Interviewer: The target is a DUF4232 domain-containing protein from Streptomyces.

Target sequence: MSGGKTKPCTSGDVKVAETRQAALRPPGTGTGAAVVAVANVSKGTCTLQGFPTVAGAGNGSPDKNVPLATTHSGSAATVSLAPGARAWTKLTFVNVQGEADGYCVSGATPASFPTLVVGIPGAGAHQTALDDGVFALCDNKATVTAYSATKPS

Starting binder sequence: GREEIERRLKELFDEIVRLGEAGDREGARRVADEFARIAVEELDKEERRSILSYGFDKDPAIARNPGYVRLLQRFAILEQRARRRRARR

A model of the two together, with the target as the first chain:
Amino acid sequence: MSGGKTKPCTSGDVKVAETRQAALRPPGTGTGAAVVAVANVSKGTCTLQGFPTVAGAGNGSPDKNVPLATTHSGSAATVSLAPGARAWTKLTFVNVQGEADGYCVSGATPASFPTLVVGIPGAGAHQTALDDGVFALCDNKATVTAYSATKPS
Amino acid sequence: GREEIERRLKELFDEIVRLGEAGDREGARRVADEFARIAVEELDKEERRSILSYGFDKDPAIARNPGYVRLLQRFAILEQRARRRRARR
Repeated sequence: MSGGKTKPCTSGDVKVAETRQAALRPPGTGTGAAVVAVANVSKGTCTLQGFPTVAGAGNGSPDKNVPLATTHSGSAATVSLAPGARAWTKLTFVNVQGEADGYCVSGATPASFPTLVVGIPGAGAHQTALDDGVFALCDNKATVTAYSATKPS
Repeated sequence: GREEIERRLKELFDEIVRLGEAGDREGARRVADEFARIAVEELDKEERRSILSYGFDKDPAIARNPGYVRLLQRFAILEQRARRRRARR
């Protein structure tokens, strides 16, 4: 181990800068996707590596959050974040379908959350909301990518 | 005025929750649609989110209440329609 290497980001070093519906989503499958951008808001470069945790939330109180089961897509590489730089994760989930009455193809009861709390490896949990919608999903689970310096589509 | 609208919306929200808990899915849906109609006219996006978050924090099981689910979907649809109209101009 080396004390001269760039330090991991801590909870004060980063914030969720943005959460938006993904620009590209799988067509015709009832699949939703959201992209979470995390920014280094400190004055020093720090690193992170890993996958988000995700919970449905209201105001983000830990005892009220509803954890989602996550499946990891891909592998995690270390991301070095200079001040102001961003890392991204993409969350993919089965949407609640139907405009008149919401339903899940699986037969599960749909769930909706006004916000999410996402975990950032080594840097704690951070509340976020979709800038352009609300989270409505099936089966309380999502597939997540590792945090990456490359913005997903 | 505004105080009357807020009182009305609170009453509708409480009714949505009650009907959903009672298993009256159609009733919860109807009241959710009425709530959404009023809320889109009278509240901004942050005010709507605040009401939804407050309800969730009182009882997170509401996330699966069919009226609450319906309401959030109505807001998402209305927000996307509004975004399209602004982007057009």

Designer: All structures and binding effects here are computed predictions, not experimental measurements.

Interviewer: The first design edits the binder with F56M and D57L. Phe56 rests against target Ala57, Gly58, Val66 and Phe113, and Asp57 hydrogen-bonds to target Asn59. What happens?

Designer: Predicted affinity falls sharply. Methionine keeps most of the ring's contacts, but leucine only grazes the target loop. The lost hydrogen bonds may be responsible, though this pair cannot separate the edits.

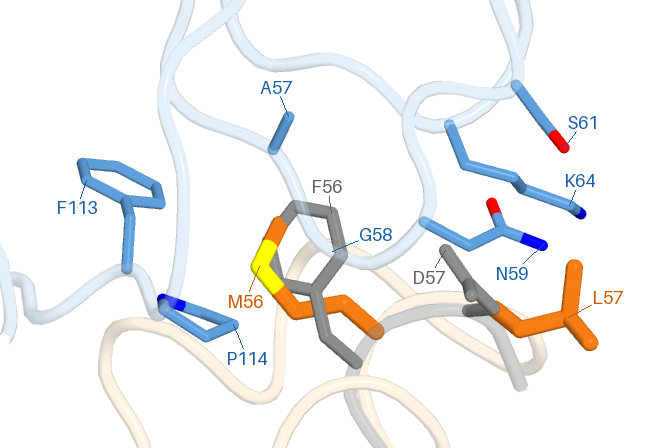
F56M and D57L near target Ala57, Asn59 and Phe113, with old side chains gray, new ones orange and target residues blue. Only one of the repeated predictions is pictured each time, with dashes for its possible hydrogen bonds; a bond that most other predictions lack is treated as absent in the text.

Interviewer: What about D57L with A63V? Binder Ala63 touches target Phe113 and shares a backbone hydrogen bond with target Ser112.

Designer: The pair is computed to be very unfavorable. Leucine meets target Ser61 and Lys64, while valine keeps Phe113 but loses the Ser112 bond. A branched side chain may hold the two backbones apart.

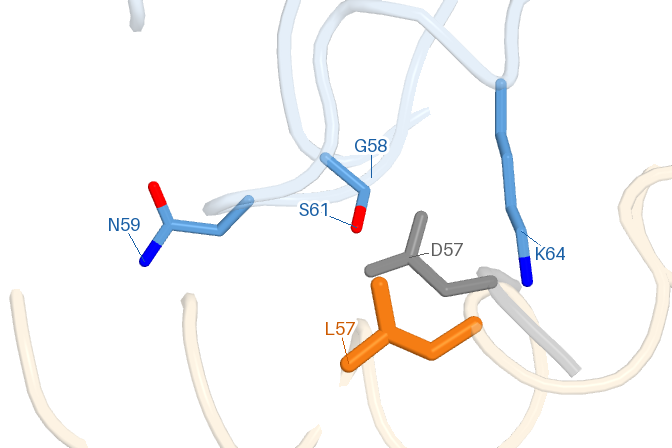
D57L beside target Asn59, Ser61 and Lys64.

Interviewer: Binder Tyr68 lies against target Pro114. How does Y68I fare?

Designer: It is predicted to destabilize the complex. Isoleucine finds no lasting contact, and binder Phe56 and Asp57 lose some packing. The longer aromatic side chain probably both reaches the target and supports its neighbors.

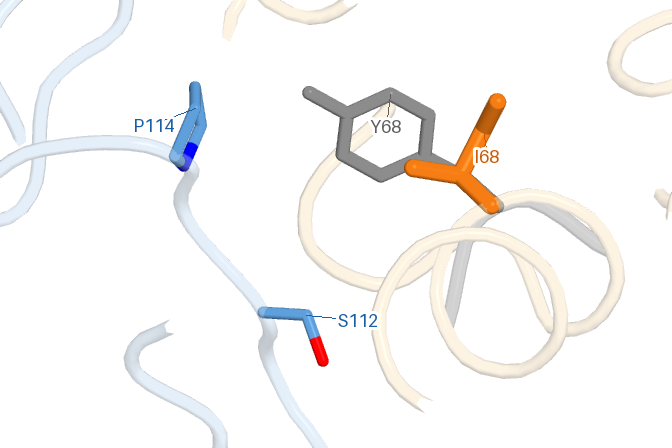
Y68I near target Ser112 and Pro114.

Interviewer: S53L and A63T replace small residues touching target Gly58 and Phe113, respectively. What follows?

Designer: Predicted affinity drops steeply. The binder cannot be placed reliably, so there are no new contacts to interpret. Crowding is one possible cause.

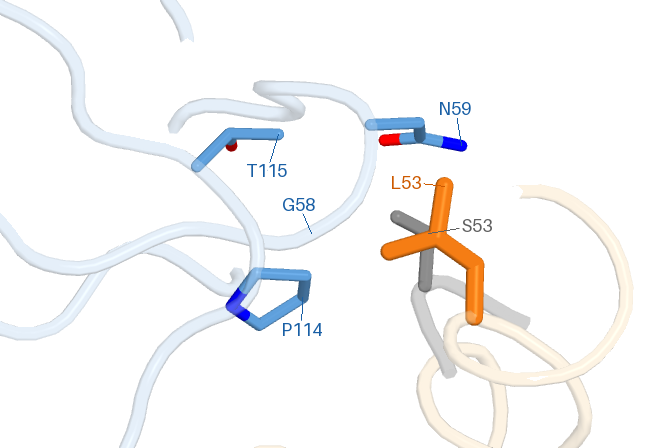
S53L, laid onto the earlier design's pose, near target Gly58, Asn59 and Pro114.

Interviewer: And L52I with R64Q? Binder Leu52 touches target Pro114, and binder Arg64 lies along target Thr109 and Ala111.

Designer: Predicted affinity rises, and this becomes the parent sequence, the base for further edits. Both residues keep those contacts, and glutamine adds a hydrogen bond to the Thr109 backbone. That bond may help, but so may isoleucine's shape.

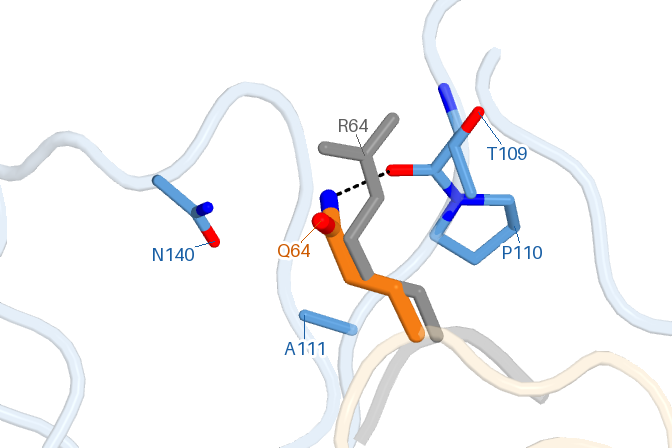
R64Q beside target Thr109, Pro110 and Ala111.

Interviewer: I52L restores leucine beside target Pro114, while Q73N shortens a glutamine that hydrogen-bonds to the backbone of target Gly98. What is the effect?

Designer: Together they are predicted to be harmful. Both new residues only skim the target. Asparagine may be too short to reach Gly98, although the reversal could also contribute.

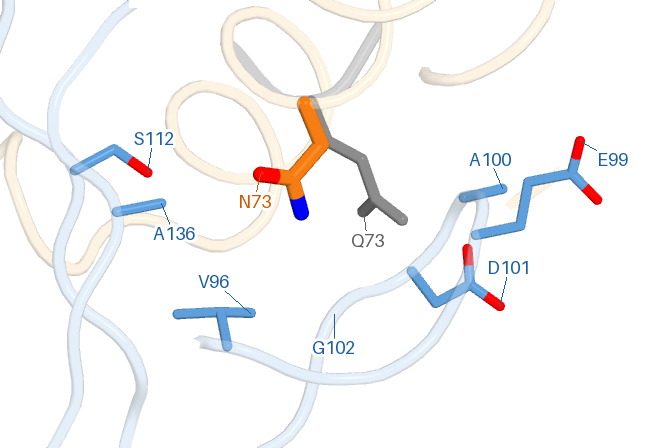
Q73N among target Val96, Glu99 and Gly102.

Interviewer: What does F56M do alone? In the parent sequence, Phe56 contacts target Ala57, Gly58, Phe113 and Pro114.

Designer: It is predicted to stabilize the complex and is carried forward. Methionine fits against Ala57, Phe113 and Pro114, while binder Asp57 gains hydrogen bonds to target Gly60 and Ser61. A flexible hydrophobic chain may let its neighbor settle against that loop. This points to D57L as the likelier problem in the first design, though the background differs.

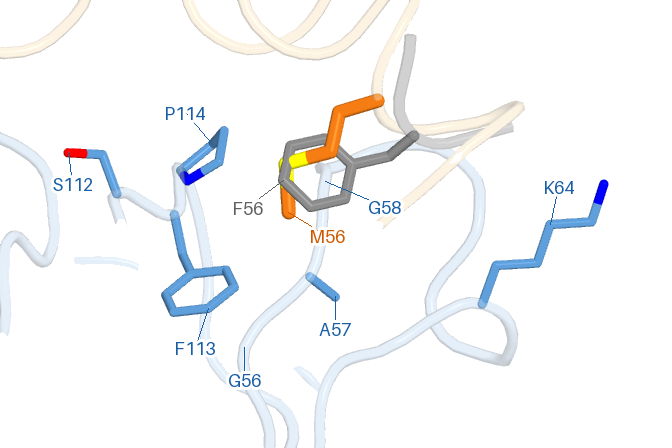
F56M beside target Ala57, Phe113 and Pro114.

Interviewer: Next come F75Y and E79L. Binder Phe75 has no persistent target contact, and Glu79 only brushes target Asp132 and Gly133.

Designer: The combination is computed to be favorable, and both edits join the parent sequence. Tyrosine meets target Val134, leucine lies against Asp132, and binder Arg48 gains a salt bridge to that aspartate. Removing a negative charge near an acidic loop plausibly helps, as may the added packing.

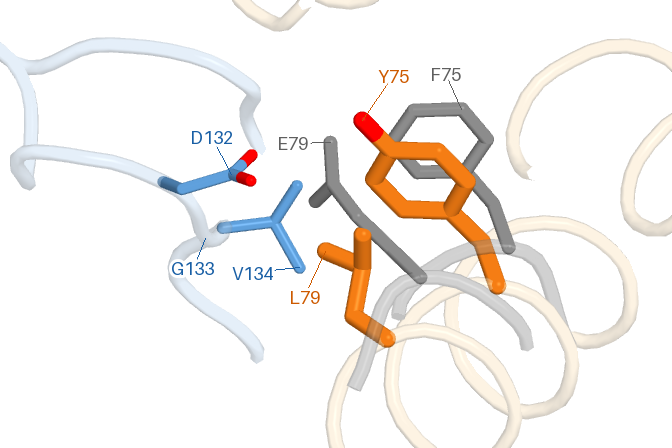
E79L and F75Y near target Asp132, Gly133 and Val134.

Interviewer: How about D57Q with Q80D? Binder Asp57 now hydrogen-bonds to target Gly60 and Ser61, while binder Gln80 has no regular partner on the target.

Designer: Predicted affinity falls a long way. Glutamine touches target Asn59 without making those bonds, and the new aspartate stays out of contact. The loop seems to suit a short carboxylate, though Q80D may carry its own cost.

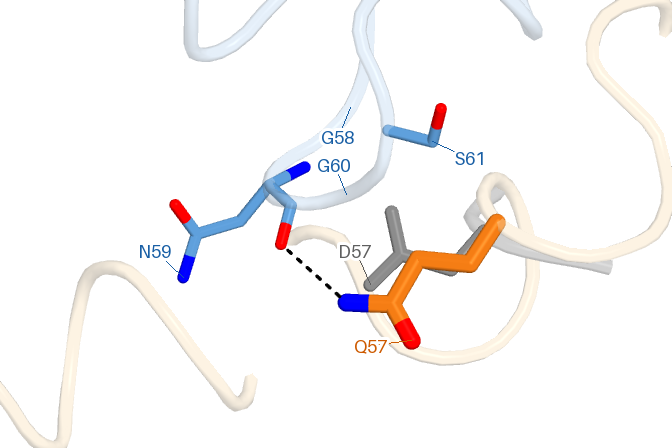
D57Q beside target Asn59, Gly60 and Ser61.

Interviewer: Consider K58E and A63Y. Binder Lys58 grazes target Lys64, and Ala63 retains its hold on target Ser112 and Phe113.

Designer: They are predicted to destabilize the complex greatly. Glutamate makes a backbone hydrogen bond with Lys64, and tyrosine keeps the Ser112 bond while spreading over target Ala57, Gly58, Val66 and Pro114. However, binder Arg49 and Ser53 lose hydrogen bonds. The added bulk may gain local contact at the expense of the fit elsewhere.

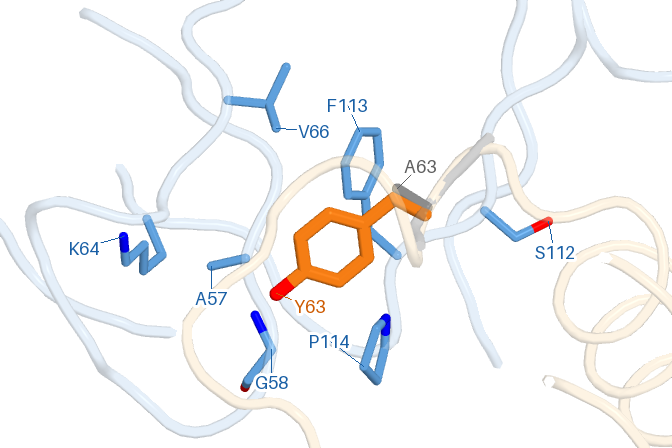
A63Y among target Gly58, Val66, Ser112 and Phe113.

Interviewer: R29M replaces an arginine salt-bridged to target Asp101, and D57E lengthens the aspartate at target Gly60 and Ser61. How does that compare?

Designer: It is computed to be unfavorable. Methionine scarcely reaches target Ala100, and glutamate only skims the loop. Negative charge alone apparently cannot preserve aspartate's bonds, but the missing salt bridge may matter too.

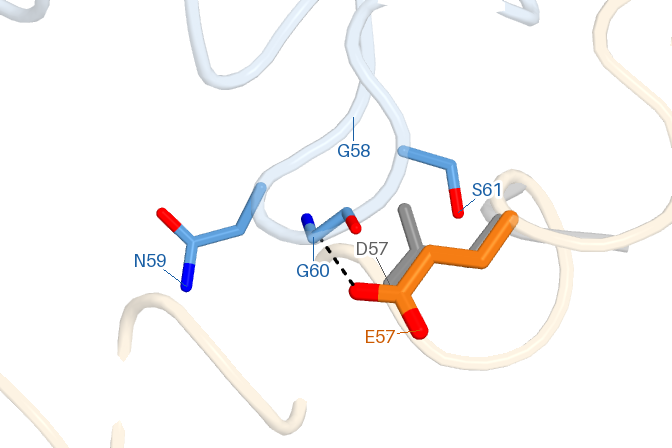
D57E near target Asn59, Gly60 and Ser61.

Interviewer: And S53Y with D57Q? Binder Ser53 touches target Gly58 and bonds to the backbone of target Asn59, on the loop that binder Asp57 holds.

Designer: That design is predicted to be very harmful. The binder shifts, with tyrosine against target Pro114 and Thr115 and glutamine out of steady contact. Replacing both short polar residues probably releases the loop.

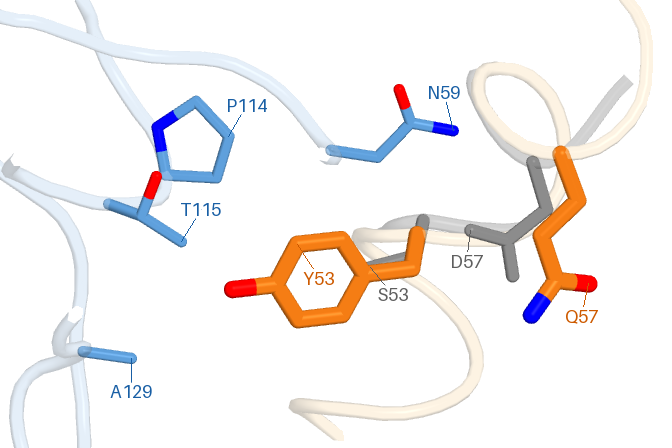
D57Q and S53Y near target Asn59, Pro114 and Thr115, with the old binder laid onto the new pose.

Interviewer: Suppose S53A changes that serine at target Asn59, while K58E changes the lysine grazing target Lys64.

Designer: Predicted affinity falls. Alanine touches target Gly58 and Pro114 but has no hydroxyl to bond with Asn59, a likely cost. Glutamate hardly engages Lys64 despite their opposite charges.

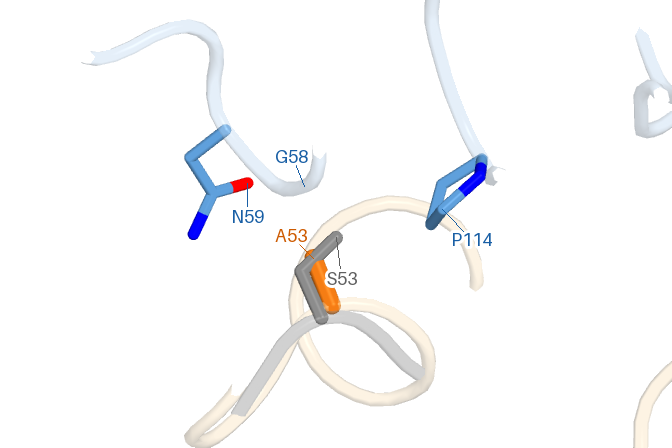
S53A beside target Gly58, Asn59 and Pro114.

Interviewer: What of M56T and K58D? Binder Met56 covers target Ala57, Gly58, Phe113 and Pro114, and Lys58 still brushes target Lys64.

Designer: They are computed to be strongly unfavorable. The binder moves, threonine only grazes target Asn59, and aspartate has no lasting contact. Threonine is probably too short and polar for methionine's patch, although the charge reversal may share the blame.

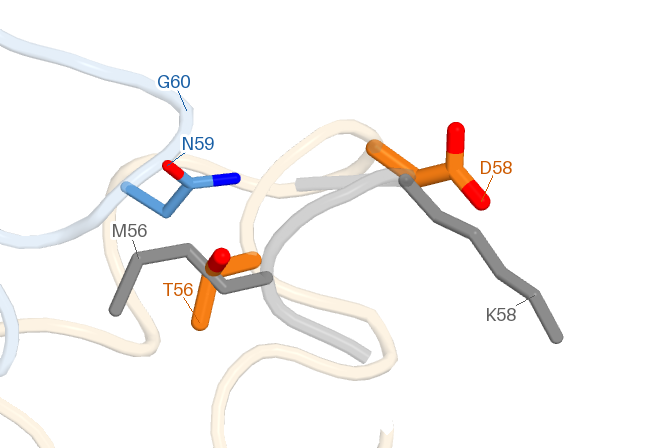
M56T and K58D near target Asn59 and Gly60, with the old binder overlaid on the new pose.

Interviewer: Another design combines D57T and Y68M. The aspartate bonds to target Gly60 and Ser61, and the tyrosine now rests on target Ser112.

Designer: Predicted affinity falls substantially. The binder changes position, with threonine just brushing target Asn59 and methionine making no stable contact. This fits the earlier signs that these positions need aspartate's geometry and tyrosine's ring.

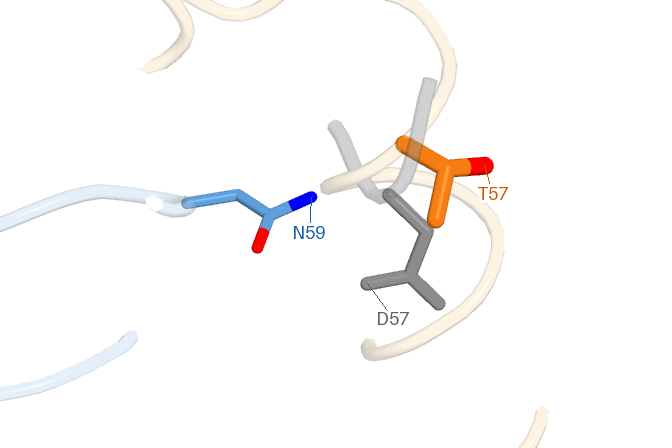
D57T near target Asn59, with the old binder laid onto the new pose.

Interviewer: How do Y75D and I77L fare? Binder Tyr75 leans on target Val134, and Ile77 lightly touches target Glu99.

Designer: They are predicted to destabilize the complex severely. Leucine packs against Glu99, but aspartate loses Val134, and binder Arg48 loses its salt bridge to target Asp132. A new negative charge beside that acidic loop is a plausible cause.

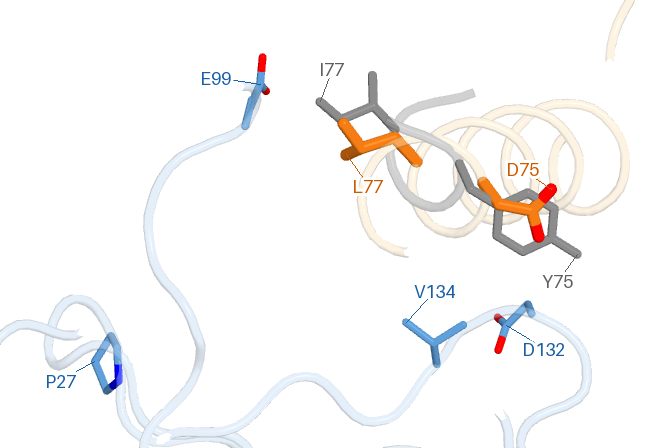
I77L and Y75D near target Glu99, Asp132 and Val134.

Interviewer: What about Q64K with L72E? Binder Gln64 bonds to the backbone of target Thr109, and Leu72 sits against target Ser112 and Val134.

Designer: The pair is predicted to be highly harmful. Lysine touches target Ala111 but loses Thr109. Glutamate keeps leucine's partners, yet placing a charge against nonpolar Val134 probably carries a penalty for shedding water. Either edit could dominate.

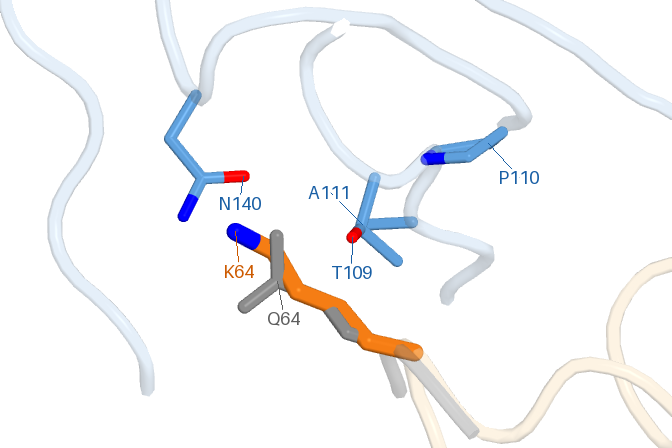
Q64K beside target Thr109, Pro110 and Ala111.

Interviewer: Which design comes out best overall?

Designer: The one carrying L52I, F56M, R64Q, F75Y and E79L. Its predicted affinity is far above the starting binder's, and its interface is modelled with confidence.

Final sequence: GREEIERRLKELFDEIVRLGEAGDREGARRVADEFARIAVEELDKEERRSIISYGMDKDPAIAQNPGYVRLLQRYAILLQRARRRRARR

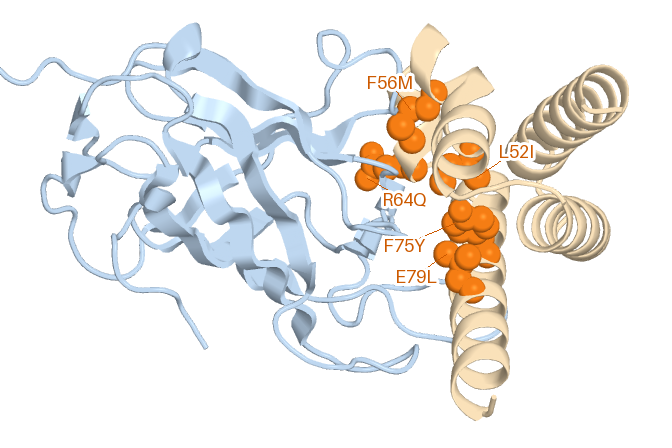
The whole final complex, with the target pale blue, the binder pale orange and side chains that differ from the start as orange spheres.

Interviewer: So what does this target want from a binder?

Designer: The predictions favor a hydrophobic center with well-fitted polar contacts around it. Binder Ile52 and Met56 cover the patch around target Pro114, with flexible methionine preferred to phenylalanine. Nearby, aromatic Tyr68 on the binder is preferred to isoleucine. Only those two preferences come from single edits, so the rest are less certain.

Short polar residues, binder Ser53 and Asp57, suit the target loop from Asn59 to Ser61, and a small binder Ala63 lets its backbone pair with target Ser112. Binder Gln64 and Gln73 reach the backbones of target Thr109 and Gly98. Positive binder residues Arg29, Lys45 and Arg48 meet target Asp101, Asp131 and Asp132, while binder Arg49 bonds to the backbone of target Leu130 and Asp131. Large uncharged side chains at binder positions 72, 75 and 79 cover target Val134 and Asp132.

The predictions argue against replacing binder Asp57, adding bulk at 53 or 63, shortening 56, or putting acids at 72 or 75. Designs with an acid at binder position 58 also fare poorly, despite the nearby target lysine. Extra contact at one position appears to be worth little if it costs hydrogen bonds to the target's loops elsewhere.